Student: Which residue stands out at this site on the DUF2620 family protein from Faecalibaculum rodentium?

Tutor: A threonine in a glycine-rich loop, which meets a glutamate from our minibinder. Nothing here is measured: the structures and the outcomes alike are computational predictions.

Student: The target sequence is MSFVAYQENENAALIEQYGNGQVEVKVMGDLQAAMALKNGEADYYFGSCQTGAGGALSMAIALNGMSKCIPVAMVGKVLDDAEIAQAIAEGKTAFGFVPESAASVIPVIMNELLK

And the starting binder is SRRRSRTGSTRLYIVVGPNGVPAAVYRIRNKSPDEIFRAVYRMFREVAEDGEEDEEALDRAVYLFYEELIVVLRRAA

In silico complex, binder last:
């Protein structure tokens, strides 16, 4: 459904762009990705969806718990750099966002993860 | 250590999702909100891990997924 775009390939490209040659990125469905995170096969998960949370994070929350997951950009609420840094320091590993915010939040997250 | 030792440098393994919109969205467009919510709840109960009783996480996941489906249905109309 092209009018309901989740941008998974564009998001993967942004992550690679800001990965400093230190990342391996794979695109997956939400259940498969949530399991990869749970099993330790992936270190981090990024997802976008129309709400910034439900399509992106609901499987990750169900399988990994709320404490690992954070919507960093929803309609009407976008975390600032300090809030994103704090979330990562607290152990968040799954990040959800609306597609419109991918270009602003992905670089911030990647910079923090690669410190 | 398999994540960290391939070339003597640390690599991050990142997964990106979701890929695509659930095709089931079109199969539920004539259902009431209550029917949709119950179907979502049943789906998440089936994926929930046995032996771990994190009802708060399950309830949150169900609510968030339901909200996404409602938004997608409205935009598809």
């Amino acid at each position: 459904m092209s009018f309901v775009a989740y941008q998974e390939n564009e998001n993967a490209a942004l992550i690679e762009q800001y990965g400093n040659g230190q990342v391996e990125v794979k695109v997956m469905g939400d259940l498969q990705a949530a399991m990869a995170l749970k099993n330790g096969e992936a270190d981090y998960y990024f997802g976008s969806c129309q709400t910034g949370a439900g399509g992106a994070l609901s499987m990750a929350i169900a399988l990994n718990g709320m404490s690992k997951c954070i919507p960093v950009a929803m309609v009407g609420k976008v975390l600032d750099d300090a809030e994103i840094a704090q979330a990562i320091a607290e152990g968040k590993t799954a990040f959800g966002f609306v597609p419109e915010s991918a270009a602003s939040v992905i670089p911030v997250i990647m910079n923090e993860l690669l410190k | 250590s398999r994540r960290r030792s391939r070339t003597g440098s640390t690599r991050l393994y990142i997964v990106v999702g979701p890929n695509g919109v659930p095709a089931a969205v079109y199969r539920i467009r004539n259902k009431s909100p209550d029917e949709i919510f119950r179907a979502v709840y049943r789906m998440f109960r089936e994926v929930a891990e046995d032996g771990e009783e994190d009802e708060e996480a399950l309830d949150r996941a169900v609510y968030l997924f339901y909200e996404e489906l409602i938004v997608v249905l409205r935009r598809a109309a």

How do they fit together?

Tutor: The binder's strand, around residues 13 to 17, pairs with target strands on both sides. Its second and third helices cover the target's S58 to M66 and the loop holding that threonine, T51.

Student: What does L12F do in the first round?

Tutor: It ranks worse. The binder's loop residue L12 rests on target V23 and Y44. Phenylalanine keeps these and adds target D43 and L114, so the contacts alone don't explain the drop.

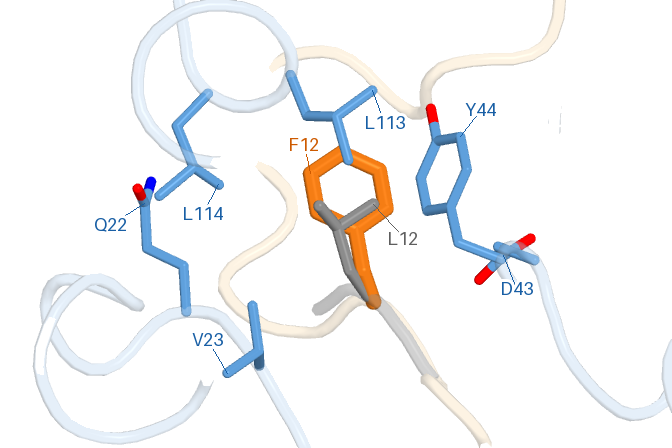
L12F near target V23, D43, Y44 and L114, with the old side chain gray, the new one orange and the target blue. Each close-up shows one of several predicted models, with close polar atoms joined by dashes; a bond that most other predictions lack is treated as absent in the text.

Student: What about F44L, L64A and A76G together?

Tutor: Predicted binding is far weaker, with no reliable pose. In the binder's helices, F44 covers target S58, M59 and A62, L64 meets target A53, and A76 only grazes target F3. All three shrink, and their effects can't be separated.

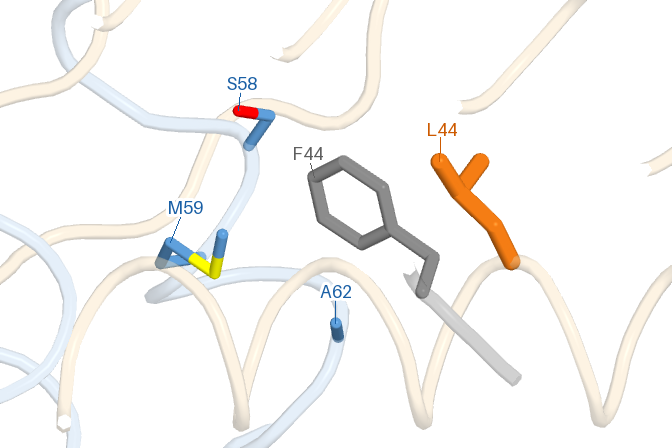
F44L, overlaid on the earlier pose, with target S58, M59 and A62.

Student: And L64Q alone?

Tutor: It scores far below the start, and the model cannot place it confidently. A polar amide probably suits the small, nonpolar target A53 less well than leucine does.

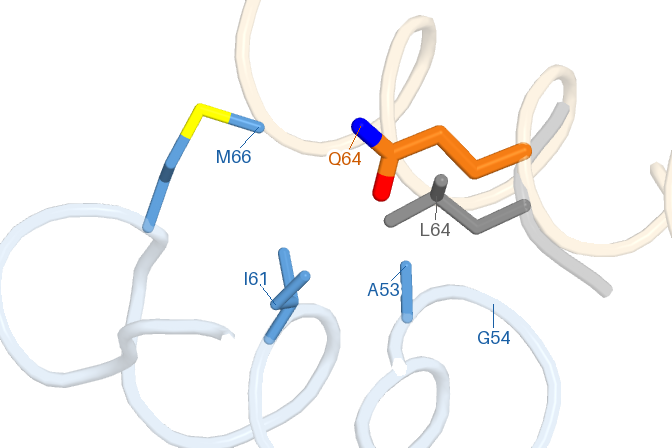
L64Q among target A53, G54, I61 and M66.

Student: How does E68Q fare?

Tutor: It is predicted to be strongly deleterious, leaving no dependable pose. E68, on the binder's third helix, nestles into the target loop, hydrogen bonding to T51 and to the backbone of Q50 and T51. Glutamine is similar in size, which suggests that the charge, or having two acceptor oxygens, matters.

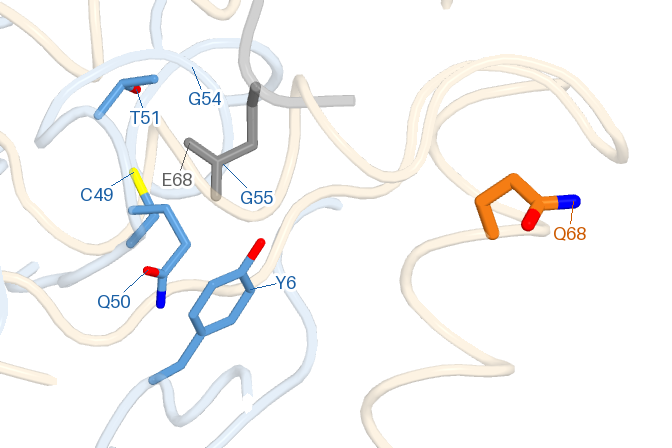
E68Q, overlaid on the earlier pose, with target C49, Q50, T51, G54 and G55.

Student: What happens with R11L, N19G and A57L?

Tutor: The trio ranks far worse, and its placement is uncertain. Binder R11 hydrogen bonds to the backbone of target G21 and V23, which leucine's side chain cannot do. Binder N19 brushes target E8, and binder A57 sits against target I61. Any of the three could be responsible.

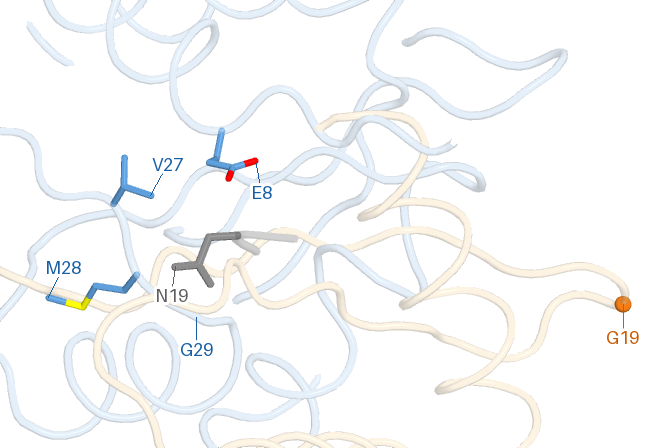
N19G, overlaid on the earlier pose, with target E8, V27, M28 and G29.

Student: And F44W?

Tutor: This is expected to be a much weaker binder, again without a trustworthy pose. Tryptophan may not fit where phenylalanine lies against target S58, M59 and A62.

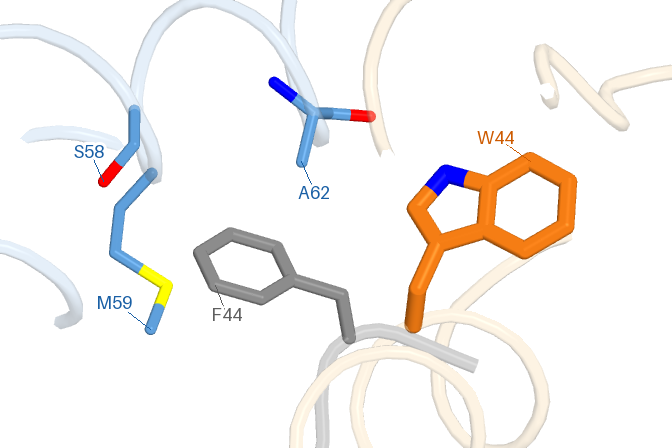
F44W, overlaid on the earlier pose, with target S58, M59 and A62.

Student: What comes of Y13V, Y26E and F65Y?

Tutor: They rank better and together become the current lead. Binder Y13 touches target E24 and pairs with D43 and Y44. V13 instead lies among target I15, V23, Y44 and F46, where binder I14 sat, so the strand appears to slip by one residue. Binder Y65 stays on target S58 and adds a backbone hydrogen bond, while position 26 has no lasting target contact either way. Valine favors strands, but no substitution can be credited alone.

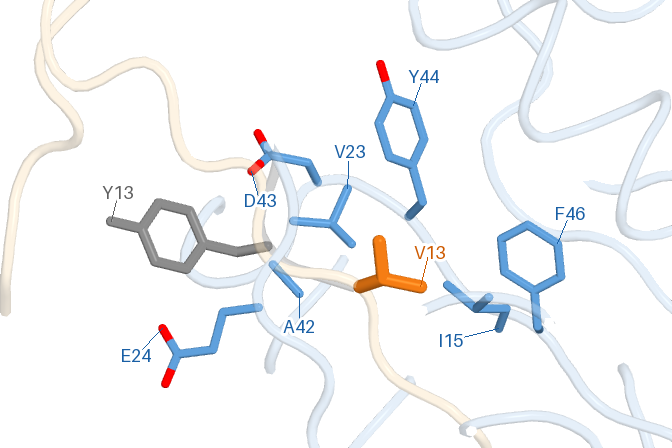
Y13V with target I15, V23, E24, D43, Y44 and F46.

Student: Next come E49K, R60K and E68D.

Tutor: That set scores below the current lead. Binder K49 loses glutamate's salt bridge to target K38, while K60 still meets target M66. The shorter D68 bonds to the backbone of target G55 instead of Q50 and T51. Lost reach is a plausible cause, though this round doesn't isolate it.

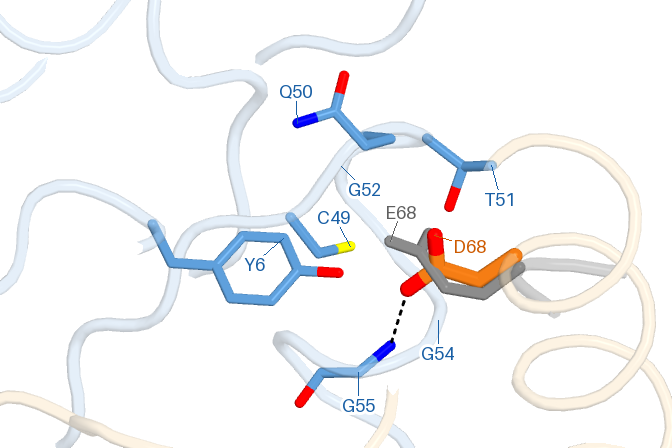
E68D with target C49, Q50, T51, G54 and G55.

Student: How about V16I, F44V and E56W?

Tutor: Predicted binding is weaker, and the pose moves. The binder's strand residue 16 trades pairing with target F46 for K26 and M28. Binder V44 hardly reaches target M59 and A62, and W56 keeps the contact with target M66. Thinner packing at 44 may contribute, but the causes are entangled.

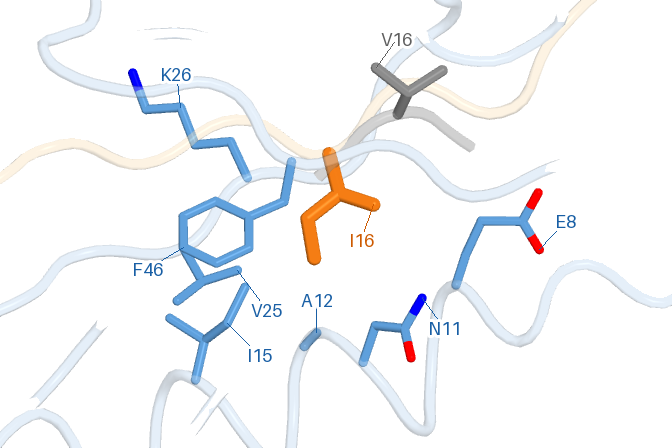
V16I with target E8, N11, A12, I15, K26 and F46.

Student: What does E68R do?

Tutor: It ranks far worse, with no convincing pose. Arginine is longer, positive and a hydrogen bond donor, so it probably cannot replace glutamate against the backbone of target Q50 and T51.

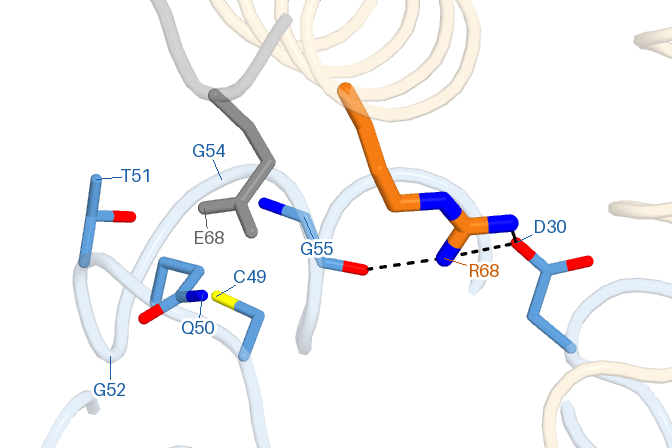
E68R, overlaid on the earlier pose, with target C49, Q50, T51 and G55.

Student: And E49Q?

Tutor: It is predicted to be neutral. This binder loop position loses its salt bridge to target K38 and finds no steady replacement, so the bridge seems to add little.

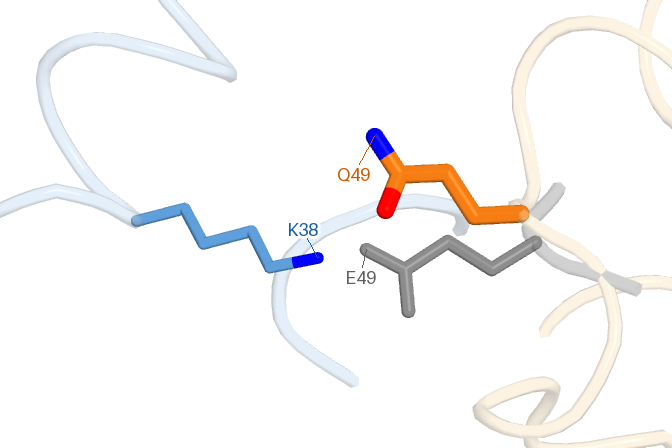
E49Q with target K38.

Student: What about E49W?

Tutor: It scores about level with the current lead, which stays. The bridge to target K38 goes again, and tryptophan finds no stable partner. The pose shifts, with binder L12 rather than R11 pairing with target Q22 and E24.

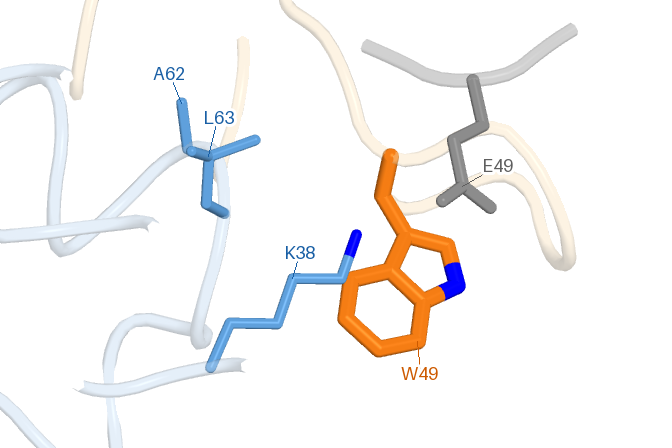
E49W with target K38, A62 and L63.

Student: How does L12P turn out?

Tutor: It is predicted to be beneficial and becomes the current lead. In the slipped strand, binder L12 pairs with target D43 and Y44. P12 instead rests on target V23 and Y44 and bonds to the backbone of E24, much like the starting arrangement, while binder R3, R6 and T7 gain contacts with target Y44, D43 and E41. Proline is rigid and lacks a backbone NH, so it may favor this alignment, an effect phenylalanine would not have.

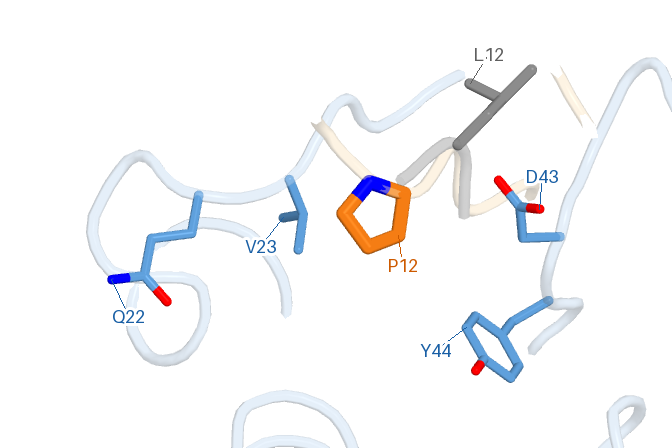
L12P, with the old binder overlaid on the new pose, near target Q22, V23, D43 and Y44.

Student: What about I14W, L64A and A76R?

Tutor: The combination scores far below the current lead and cannot be placed reliably. Binder I14 fits among target I15, V23, Y44, F46 and M110, where tryptophan could be too bulky. But alanine also trims the binder side chain facing target A53, so blame is uncertain. Binder A76 has no steady contact to lose.

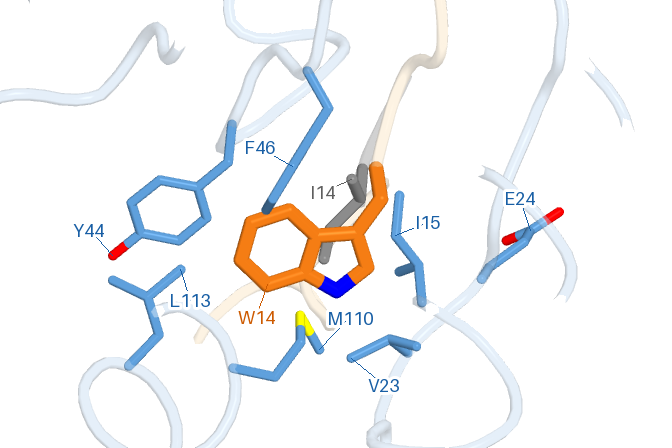
I14W with target I15, V23, Y44, F46 and M110.

Student: And N19T?

Tutor: Predicted binding is essentially unchanged, so it is not kept. In the current lead, binder loop residue N19 touches target Y6, D30 and G55, hydrogen bonding to the G55 backbone. Threonine touches target E8 and M28 instead, apparently an even trade.

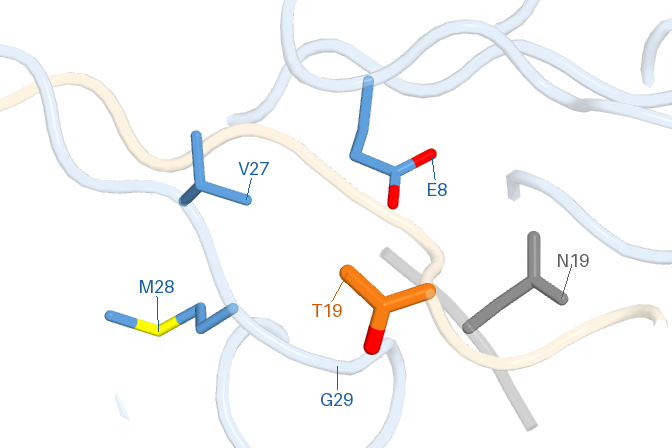
N19T, with the old binder overlaid on the new pose, near target E8, V27, M28 and G29.

Student: What does P18I do?

Tutor: It ranks better and is carried forward. At the end of the binder's strand, P18 touches target E8 and pairs with D30. Isoleucine keeps both, adds packing on target A5, V27, M28 and G29, and forms a backbone hydrogen bond with M28. Its free NH and branched, nonpolar side chain probably help extend the pairing.

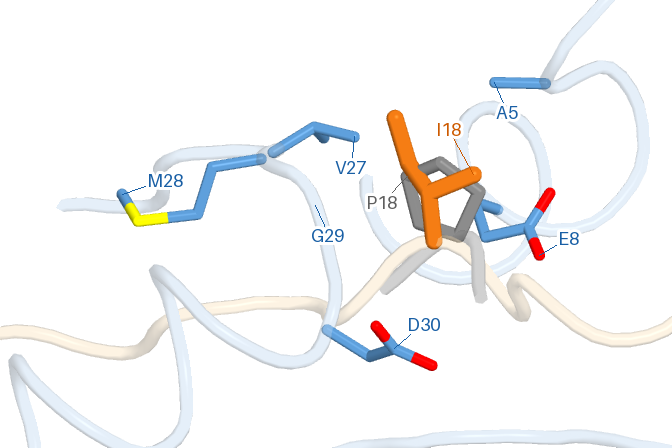
P18I with target A5, E8, V27, M28, G29 and D30.

Student: Which design is best overall?

Tutor: The one carrying L12P, Y13V, P18I, Y26E and F65Y. It ranks far better than the start, with a confidently predicted interface.

Its sequence is SRRRSRTGSTRPVIVVGINGVPAAVERIRNKSPDEIFRAVYRMFREVAEDGEEDEEALDRAVYLYYEELIVVLRRAA

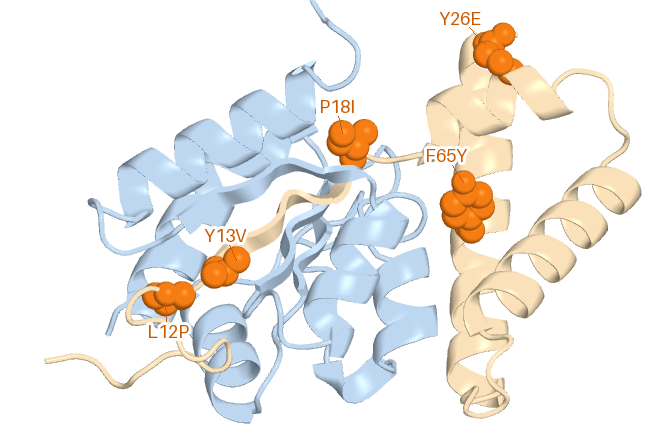
The final complex, with the target pale blue, the binder pale orange and side chains that differ from the start as orange spheres.

Student: So what does this target want from a binder?

Tutor: The predictions favor a strand paired with target E24 to D30 on one side and D43 to F46 on the other. In the binder, that means proline at 12, then branched nonpolar side chains at 13 to 16 and at 18, though 13 to 16 are never varied singly. On the binder's helices, they favor phenylalanine at 44 against target M59, leucine at 64 against target A53, and glutamate at 68 for the target's T51 loop. Binder positions 19 and 49 look tolerant. The predictions argue against phenylalanine at 12, tryptophan at 44, glutamine at 64, and removing or reversing the charge at 68.